The nanobody in this study covers a mostly helical patch on a DUF1330 domain-containing protein from Roseobacteraceae, reaching onto a neighboring strand and a loop near the C-terminus. All structures and binding outcomes here are computed predictions, with no affinity measurements behind them.

Target sequence: MVFRVTVHLWQTPGAARAFRQFEDQAMEIMRGYGAEITVEVPEGAEVPDEIHHLTFPSPAEFTAYRLDHRLQDLAPLREQGVQKTALFWPDGPPEA

Starting nanobody: EVQLVESGGGLVQAGGSLRLSCVASGITISDNTMAWYRQPPGNERDWVATIFRKATSYADSVKGRFTVSRDNAKNTLYLQMNSLEPEDTATYYCWDDDDYIWGQGTLVTVSS

Co-folded model of the target and the binder:
């Protein structure tokens, strides 16, 4: 049963390089867990800089991705480049 | 105001135990990916443990000695630290991976 996540991302002002570096590496890790990724770049005031539509093969792969040590090692780069994220659960959040 | 506040640090002898707490206010952390990091004196901040739902992961250096958990009713993240070693001496920080918030830190000193 596929598992979908929608992520809204806001770049830290002036930190486009760090934002892209983090996102590229995070996407590589996600793909290792079988994720399919669609990126939307909305226009307008007060919208996220990017919207990522993620589809994992199951909630288990998403959970494993979130706990992957390589993602945790990227925390300084993420902090530098990403101002904020918001997660949305089209299929409801993963089971506790 | 949104905050994460750590407590429970202190001086302990090698082999001892401490439990750190991180209380969140202004946000709810029950569904968030939460982590502990530590910064040894004069060094970079290192990842220690992550929790998401019931799933946890740990840095190799702390596996089997440290346990991360949370109490959603109290909006609190915990780190139980057992078999402490002098190399565990650091300021410990709580991190909310969903909201991008650091706590202010709590100092743990492990004496030989």
């Amino acid at each position: 049963m596929v598992f979908r996540v929608t992520v809204h991302l806001w770049q830290t002002p002036g930190a486009a390089r760090a934002f892209r570096q983090f996102e590229d590496q995070a996407m590589e890790i996600m793909r290792g867990y079988g994720a399919e990724i669609t990126v939307e770049v909305p226009e307008g005031a007060e919208v996220p800089d990017e919207i990522h539509h993620l589809t994992f093969p199951s909630p288990a792969e998403f959970t494993a991705y979130r706990l992957d040590h390589r993602l945790q090692d990227l925390a300084p780069l993420r902090e530098q480049g990403v101002q904020k994220t918001a997660l949305f659960w089209p299929d409801g959040p993963p089971e506790a | 105001e949104v905050q994460l506040v750590e407590s429970g640090g202190g001086l302990v002898q090698a082999g001892g135990s401490l439990r750190l707490s991180c209380v969140a206010s202004g946000i709810t952390i029950s569904d968030n990916t939460m982590a502990w990091y530590r910064q040894p004196p004069g060094n970079e901040r290192d990842w220690v443990a992550t929790i998401f739902r019931k799933a946890t992961s740990y840095a190799d250096s702390v596996k089997g000695r440290f346990t991360v958990s949370r109490d959603n009713a109290k909006n609190t993240l915990y780190l139980q630290m057992n078999s402490l070693e002098p190399e565990d001496t650091a300021t410990y920080y709580c991190w909310d991976d969903d909201d991008y918030i650091w706590g202010q830190g709590t100092l743990v000193t492990v004496s030989s």

Residues are numbered sequentially along each chain, rather than by an antibody scheme. Initially, the nanobody's CDR2 lies against target Phe62, Thr63, Leu67, Pro94 and Ala96, its CDR3 meets Arg66, Arg78, Val82 and Thr85, and its framework covers His69, Gln72, Ala75 and Glu79. Each trial makes substitutions in the working design, the best nanobody so far, and is compared with it.

## Trial 1: Position 57

Ser57→Tyr in CDR2 ranks lower. Serine hydrogen-bonds to the backbone of target Leu67, whereas the tyrosine variant has no reliable pose. A large ring may not fit where a short side chain approaches the target's main chain.

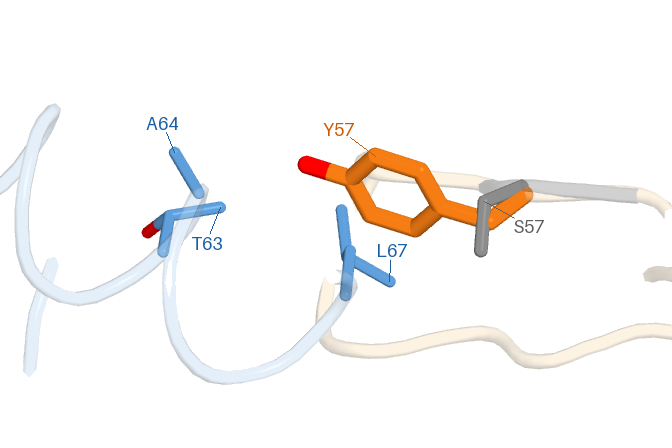
Ser57→Tyr overlaid on the earlier pose, with the old side chain gray, the new one orange, and target Thr63, Ala64 and Leu67 blue. Each close-up shows one of several predicted models, with close polar atoms joined by dashes; some don't hold up in repeat predictions, and the text doesn't count them.

## Trial 2: Position 99

Asp99→Glu in CDR3 greatly increases predicted affinity. Neither acid holds a steady contact with the target, but elsewhere binder Tyr37 gains packing against target Gln72, and binder Trp95 and Trp102 against target Ala75. The benefit may be indirect, through how the loop settles. Glu99 enters the working design.

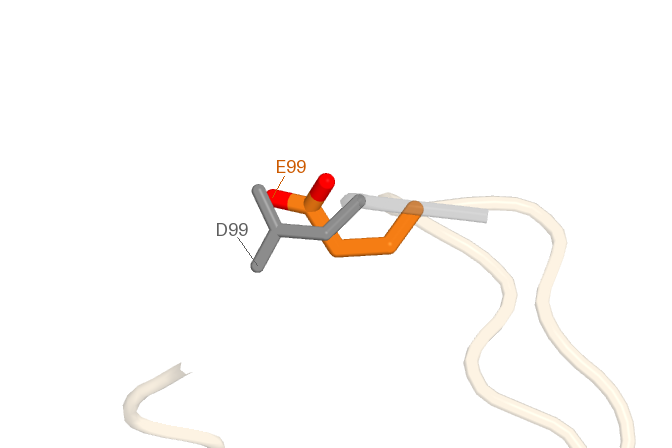
Asp99→Glu, with no target residue near enough to be drawn.

## Trial 3: Position 98

With Asp98→Leu in CDR3, the design ranks far lower. A salt bridge to target Arg66 gives way to packing against target Leu87. The nonpolar contact apparently cannot make up for depriving the arginine of a charged partner.

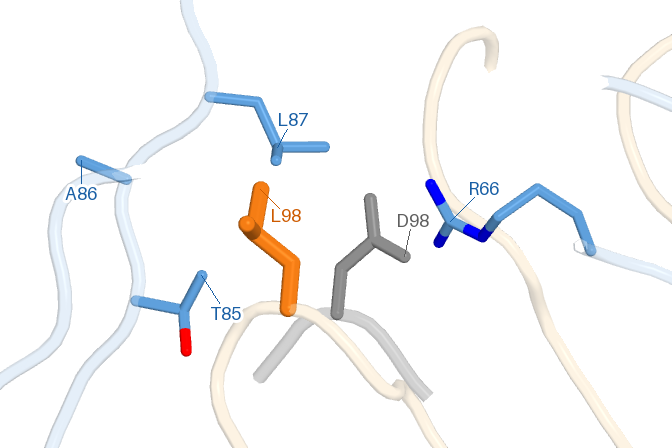
Asp98→Leu beside target Arg66, Thr85, Ala86 and Leu87.

## Trial 4: Position 97

Asp97→Tyr in CDR3 underperforms in silico. Aspartate forms salt bridges with target Arg66 and Arg78; tyrosine packs against both and Leu71, and hydrogen-bonds to Arg78. Binder Tyr100 gains contact with target Gln83, but the packing acquired in trial 2 disappears. In this setting, the ring seems not to repay those losses.

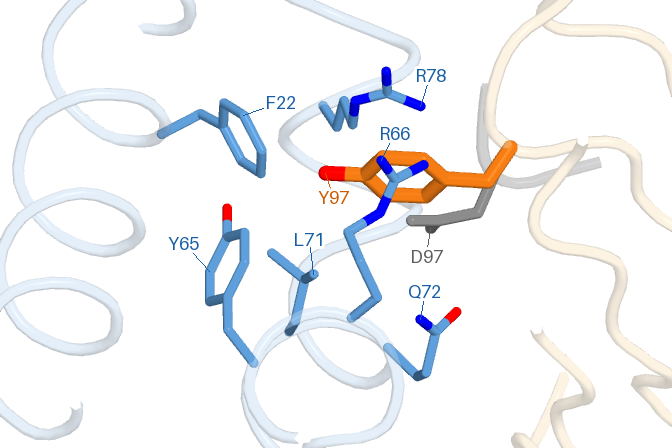
Asp97→Tyr among target Phe22, Tyr65, Arg66, Leu71, Gln72 and Arg78.

## Trial 5: Position 55

Ala55→Asp in CDR2 makes a much poorer predicted binder. Alanine rests against target Leu67, and with aspartate the complex cannot be placed with confidence. Stripping water from a carboxylate next to a leucine is a plausible cost.

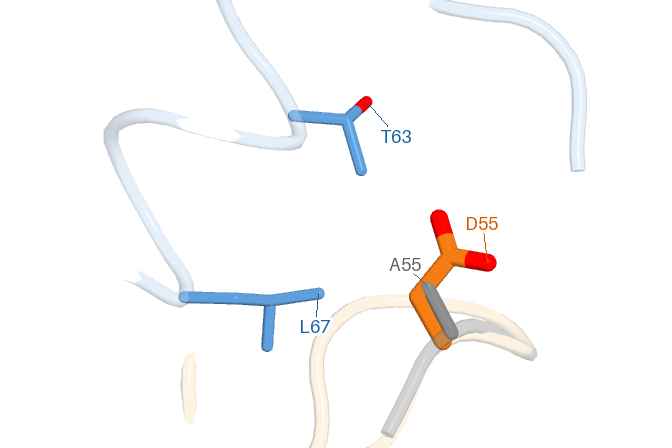
Ala55→Asp near target Thr63 and Leu67.

## Trial 6: Position 100

Tyr100→Phe in CDR3 sharply decreases predicted affinity. The ring still packs against target Arg78 and Val82 but no longer reaches Thr85. Binder Tyr37 gains a hydrogen bond to target Gln72, while binder Trp95 and Trp102 lose target Ala75. Removing one hydroxyl thus appears to disturb packing beyond the site itself.

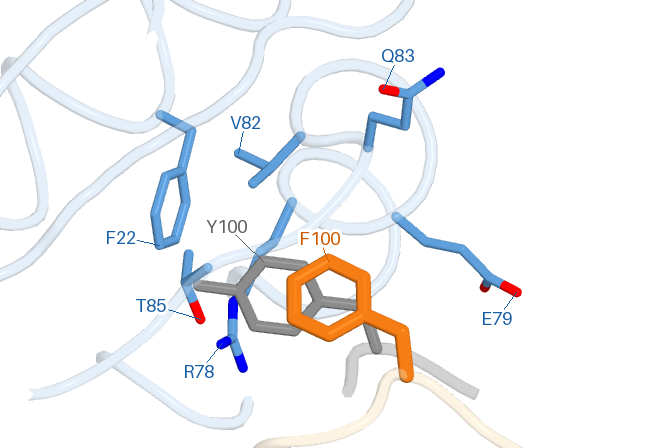
Tyr100→Phe with target Phe22, Arg78, Glu79, Val82, Gln83 and Thr85.

## Trial 7: Position 53

The CDR2 substitution Arg53→Tyr ranks far lower. Arginine hydrogen-bonds to the backbone of target Pro94 and packs against Ala96. The variant yields no dependable pose, so the lost hydrogen bond is only a possible cause.

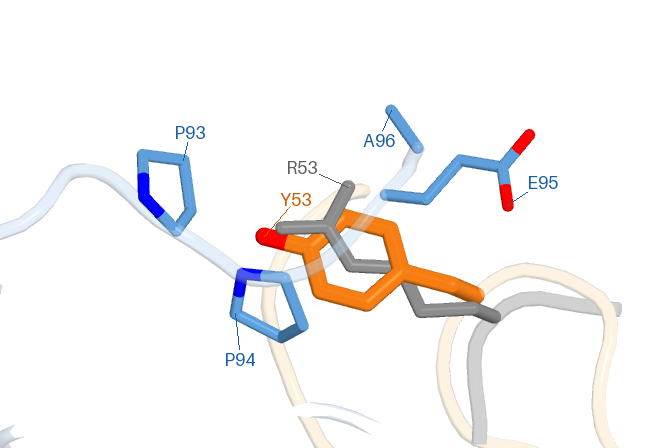
Arg53→Tyr beside target Pro93, Pro94, Glu95 and Ala96.

## Trial 8: Position 56

Thr56→Trp in CDR2 underperforms badly in silico. Both side chains only graze target Leu67, yet binder Tyr37, Phe52 and Trp95 lose packing against target Gln72, Arg66 and Ala75, respectively. The bulky indole may shift the nanobody without adding a useful contact.

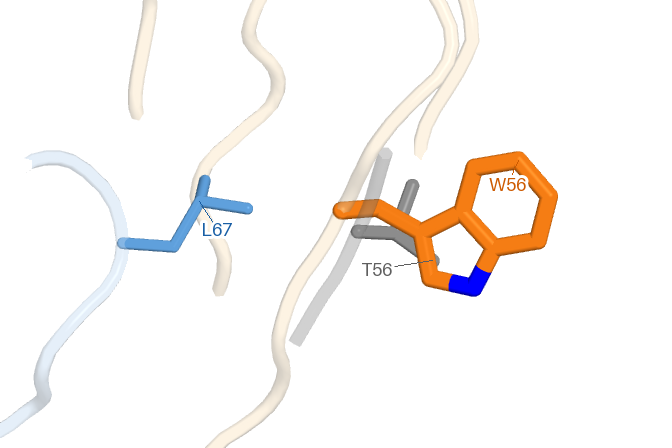
Thr56→Trp near target Leu67.

## Trial 9: Position 100

Tyr100→Val gives a much better predicted binder. Valine keeps target Arg78 and Val82, gives up Thr85, and adds Glu79 and Gln83. Binder Tyr37 and Asp97 gain hydrogen bonds to target Gln72, and binder Arg53 packs against target Pro93, although some packing on target Gln72 and Ala75 is lost.

Valine also lacks a hydroxyl, so that group is not essential. A compact, branched side chain probably suits this junction of helix and strand better than either ring. Val100 is carried forward.

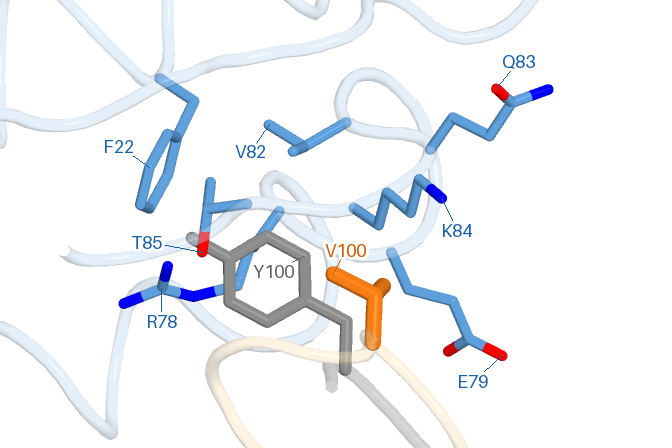
Tyr100→Val among target Phe22, Arg78, Glu79, Val82, Gln83, Lys84 and Thr85.

## Trial 10: Positions 33 and 97

Together, Thr33→Ala in CDR1 and Asp97→Tyr outperform the working design in silico. Position 33 loses its hydrogen bond to target Arg66. Position 97 trades a salt bridge with target Arg78 and a hydrogen bond to Gln72 for packing against Phe22 and Leu71, while still resting on Arg78 and hydrogen-bonding to it through the binder's backbone. Binder Thr50 gains packing and a hydrogen bond at target Gln72, as binder Tyr37 gives up a hydrogen bond there and packs against target Ala75.

Tyr97 ranked lower in trial 4, but positions 33 and 100 both differ now, so neither new substitution can take the credit alone. Both are kept.

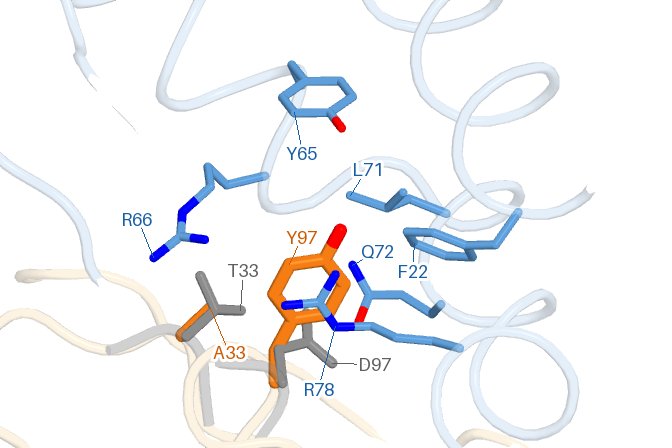
Asp97→Tyr and Thr33→Ala with target Phe22, Tyr65, Arg66, Leu71, Gln72 and Arg78.

## Trial 11: Position 54

Lys54→Leu in CDR2 leaves predicted affinity essentially unchanged. Either side chain packs against target Ala96, suggesting that the charge matters little. Lysine stays.

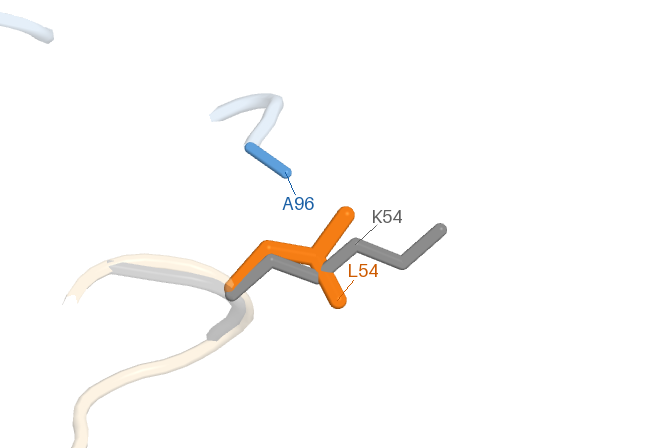
Lys54→Leu beside target Ala96.

## Trial 12: Position 97

Tyr97→Met ranks about level. Methionine keeps the packing against target Leu71 and Arg78 and adds Arg66, but loses Phe22 and the backbone hydrogen bond. A flexible nonpolar chain can apparently stand in for the ring, though the working design retains tyrosine.

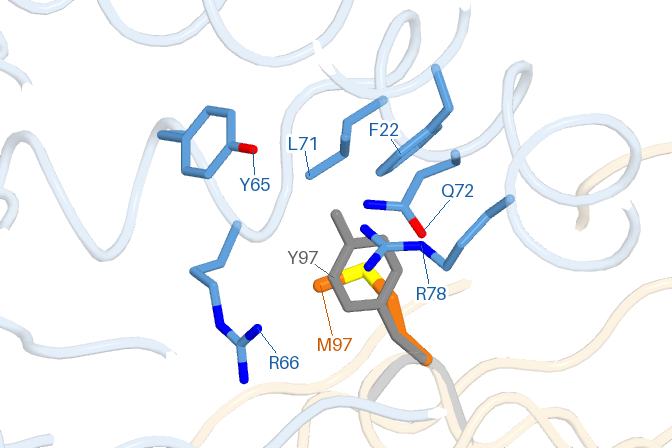
Tyr97→Met among target Phe22, Tyr65, Arg66, Leu71, Gln72 and Arg78.

## Trial 13: Position 31

Asp31→Gln in CDR1 performs comparably in silico. Aspartate brushes target Arg66 and Trp89, and glutamine brushes Arg66 and Pro93, as befits a peripheral position. Binder Arg53 gains a hydrogen bond to the backbone of target Glu95 without evident benefit, and the substitution is not kept.

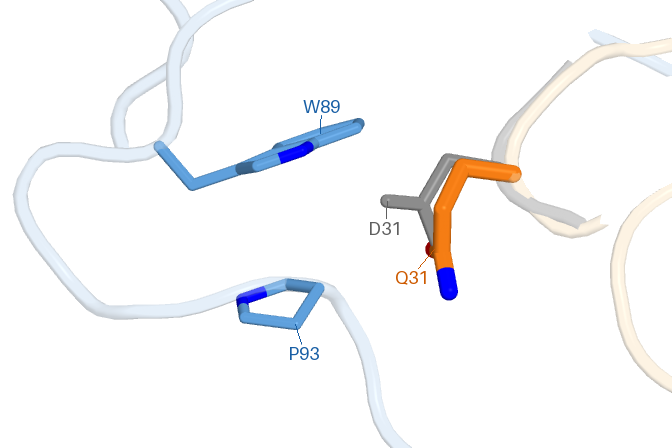
Asp31→Gln near target Trp89 and Pro93.

## Trial 14: Positions 53 and 99

Combining Arg53→Tyr with Glu99→Gly gives an equally good predicted binder. Tyrosine packs against target Pro94 and Ala96, losing arginine's hydrogen bond and its contact with Pro93. Glycine, like glutamate, only skims target Gln83 and Lys84.

Arg53 is therefore not indispensable, despite trial 7. The contacts do not reveal whether Gly99 or the intervening substitutions make tyrosine tolerable. Neither change is adopted.

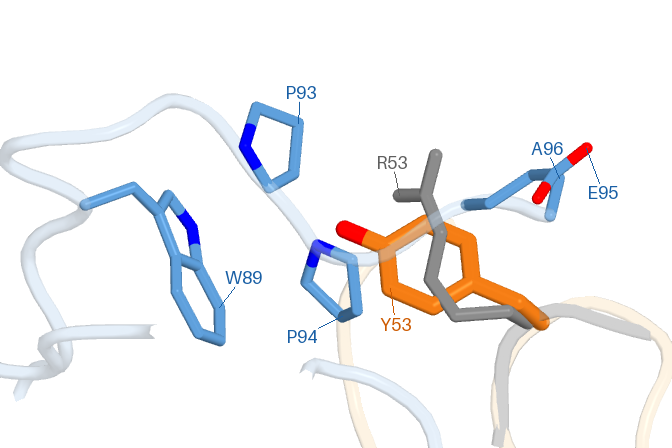
Arg53→Tyr with target Trp89, Pro93, Pro94, Glu95 and Ala96.

## Trial 15: Position 97

Predicted affinity decreases with Tyr97→Gln. Glutamine hydrogen-bonds to target Gln72 and still packs against Arg78, but loses Phe22, Leu71 and the backbone hydrogen bond. Binder Ser57 also stops packing against target Leu67. Alongside the methionine result, this suggests that nonpolar contact with target Leu71 matters in this background.

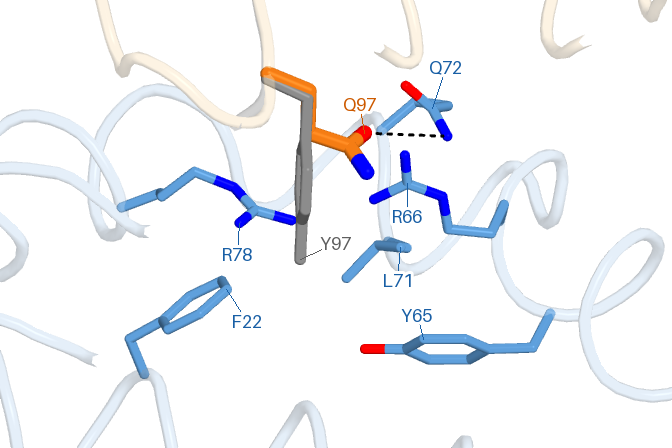
Tyr97→Gln among target Phe22, Tyr65, Arg66, Leu71, Gln72 and Arg78.

## Trial 16: Position 50

Thr50→Phe in CDR2 ranks far lower. Threonine packs against target Leu67 and Gln72 and hydrogen-bonds to the latter, while the variant has no well-defined pose. Phenylalanine cannot make that bond and is probably too large for the space.

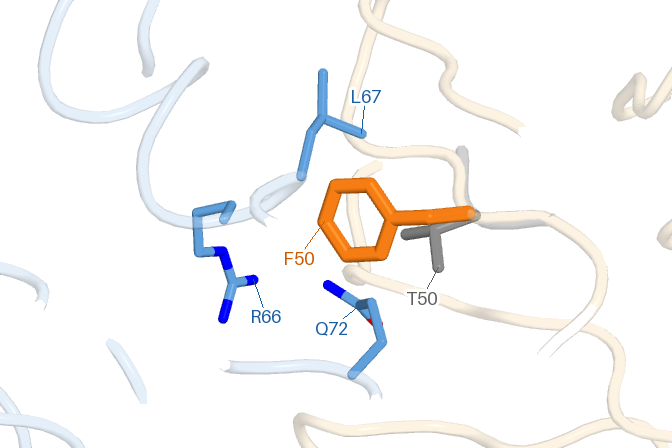
Thr50→Phe overlaid on the earlier pose, with target Arg66, Leu67 and Gln72.

## Trial 17: Positions 51 and 54

Ile51→Val and Lys54→Asn, both in CDR2, together leave the ranking much the same. Position 51 remains in marginal contact with target Leu67, and asparagine packs against target Ala96 as lysine does. The working design stands.

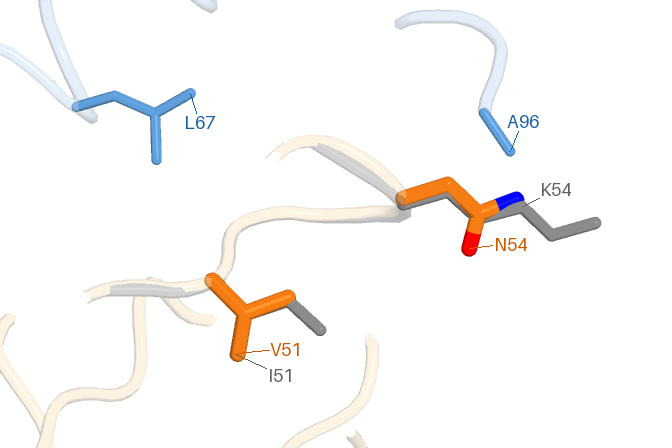
Lys54→Asn and Ile51→Val near target Leu67 and Ala96.

## The resulting design

The best design is that of trial 10, carrying Thr33→Ala, Asp97→Tyr, Asp99→Glu and Tyr100→Val. It ranks far above the starting nanobody, and its interface is predicted with confidence.

Final nanobody: EVQLVESGGGLVQAGGSLRLSCVASGITISDNAMAWYRQPPGNERDWVATIFRKATSYADSVKGRFTVSRDNAKNTLYLQMNSLEPEDTATYYCWDYDEVIWGQGTLVTVSS

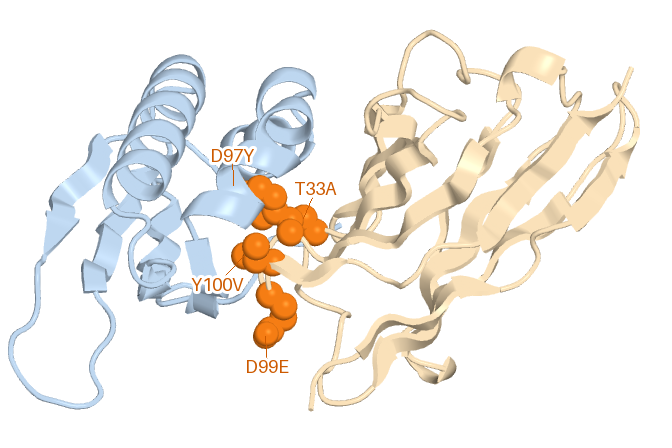
The final complex, with the target pale blue, the binder pale orange, and side chains that differ from the start as orange spheres.

For this target, the predictions favor a CDR3 that combines charge pairing with nonpolar packing: Asp98 against target Arg66, and compact Val100 against target Arg78, Glu79, Val82 and Gln83. With Ala33 and Val100 present, binder position 97 does well with tyrosine or methionine reaching target Leu71. Glutamate is preferred to aspartate at binder position 99, apparently indirectly.

Around target Leu67, the models favor the small binder residues Thr50, Ala55, Thr56 and Ser57. The binder's aromatic Tyr37, Trp47, Phe52, Trp95 and Trp102 cover the target's helical surface, though none was varied. Binder positions 31 and 54 appear permissive, and tolerance at 53 depends on context.

The predictions argue against bulky rings at binder positions 50, 56 and 57, an acid at 55, glutamine at 97, loss of the acid at 98, and phenylalanine at 100.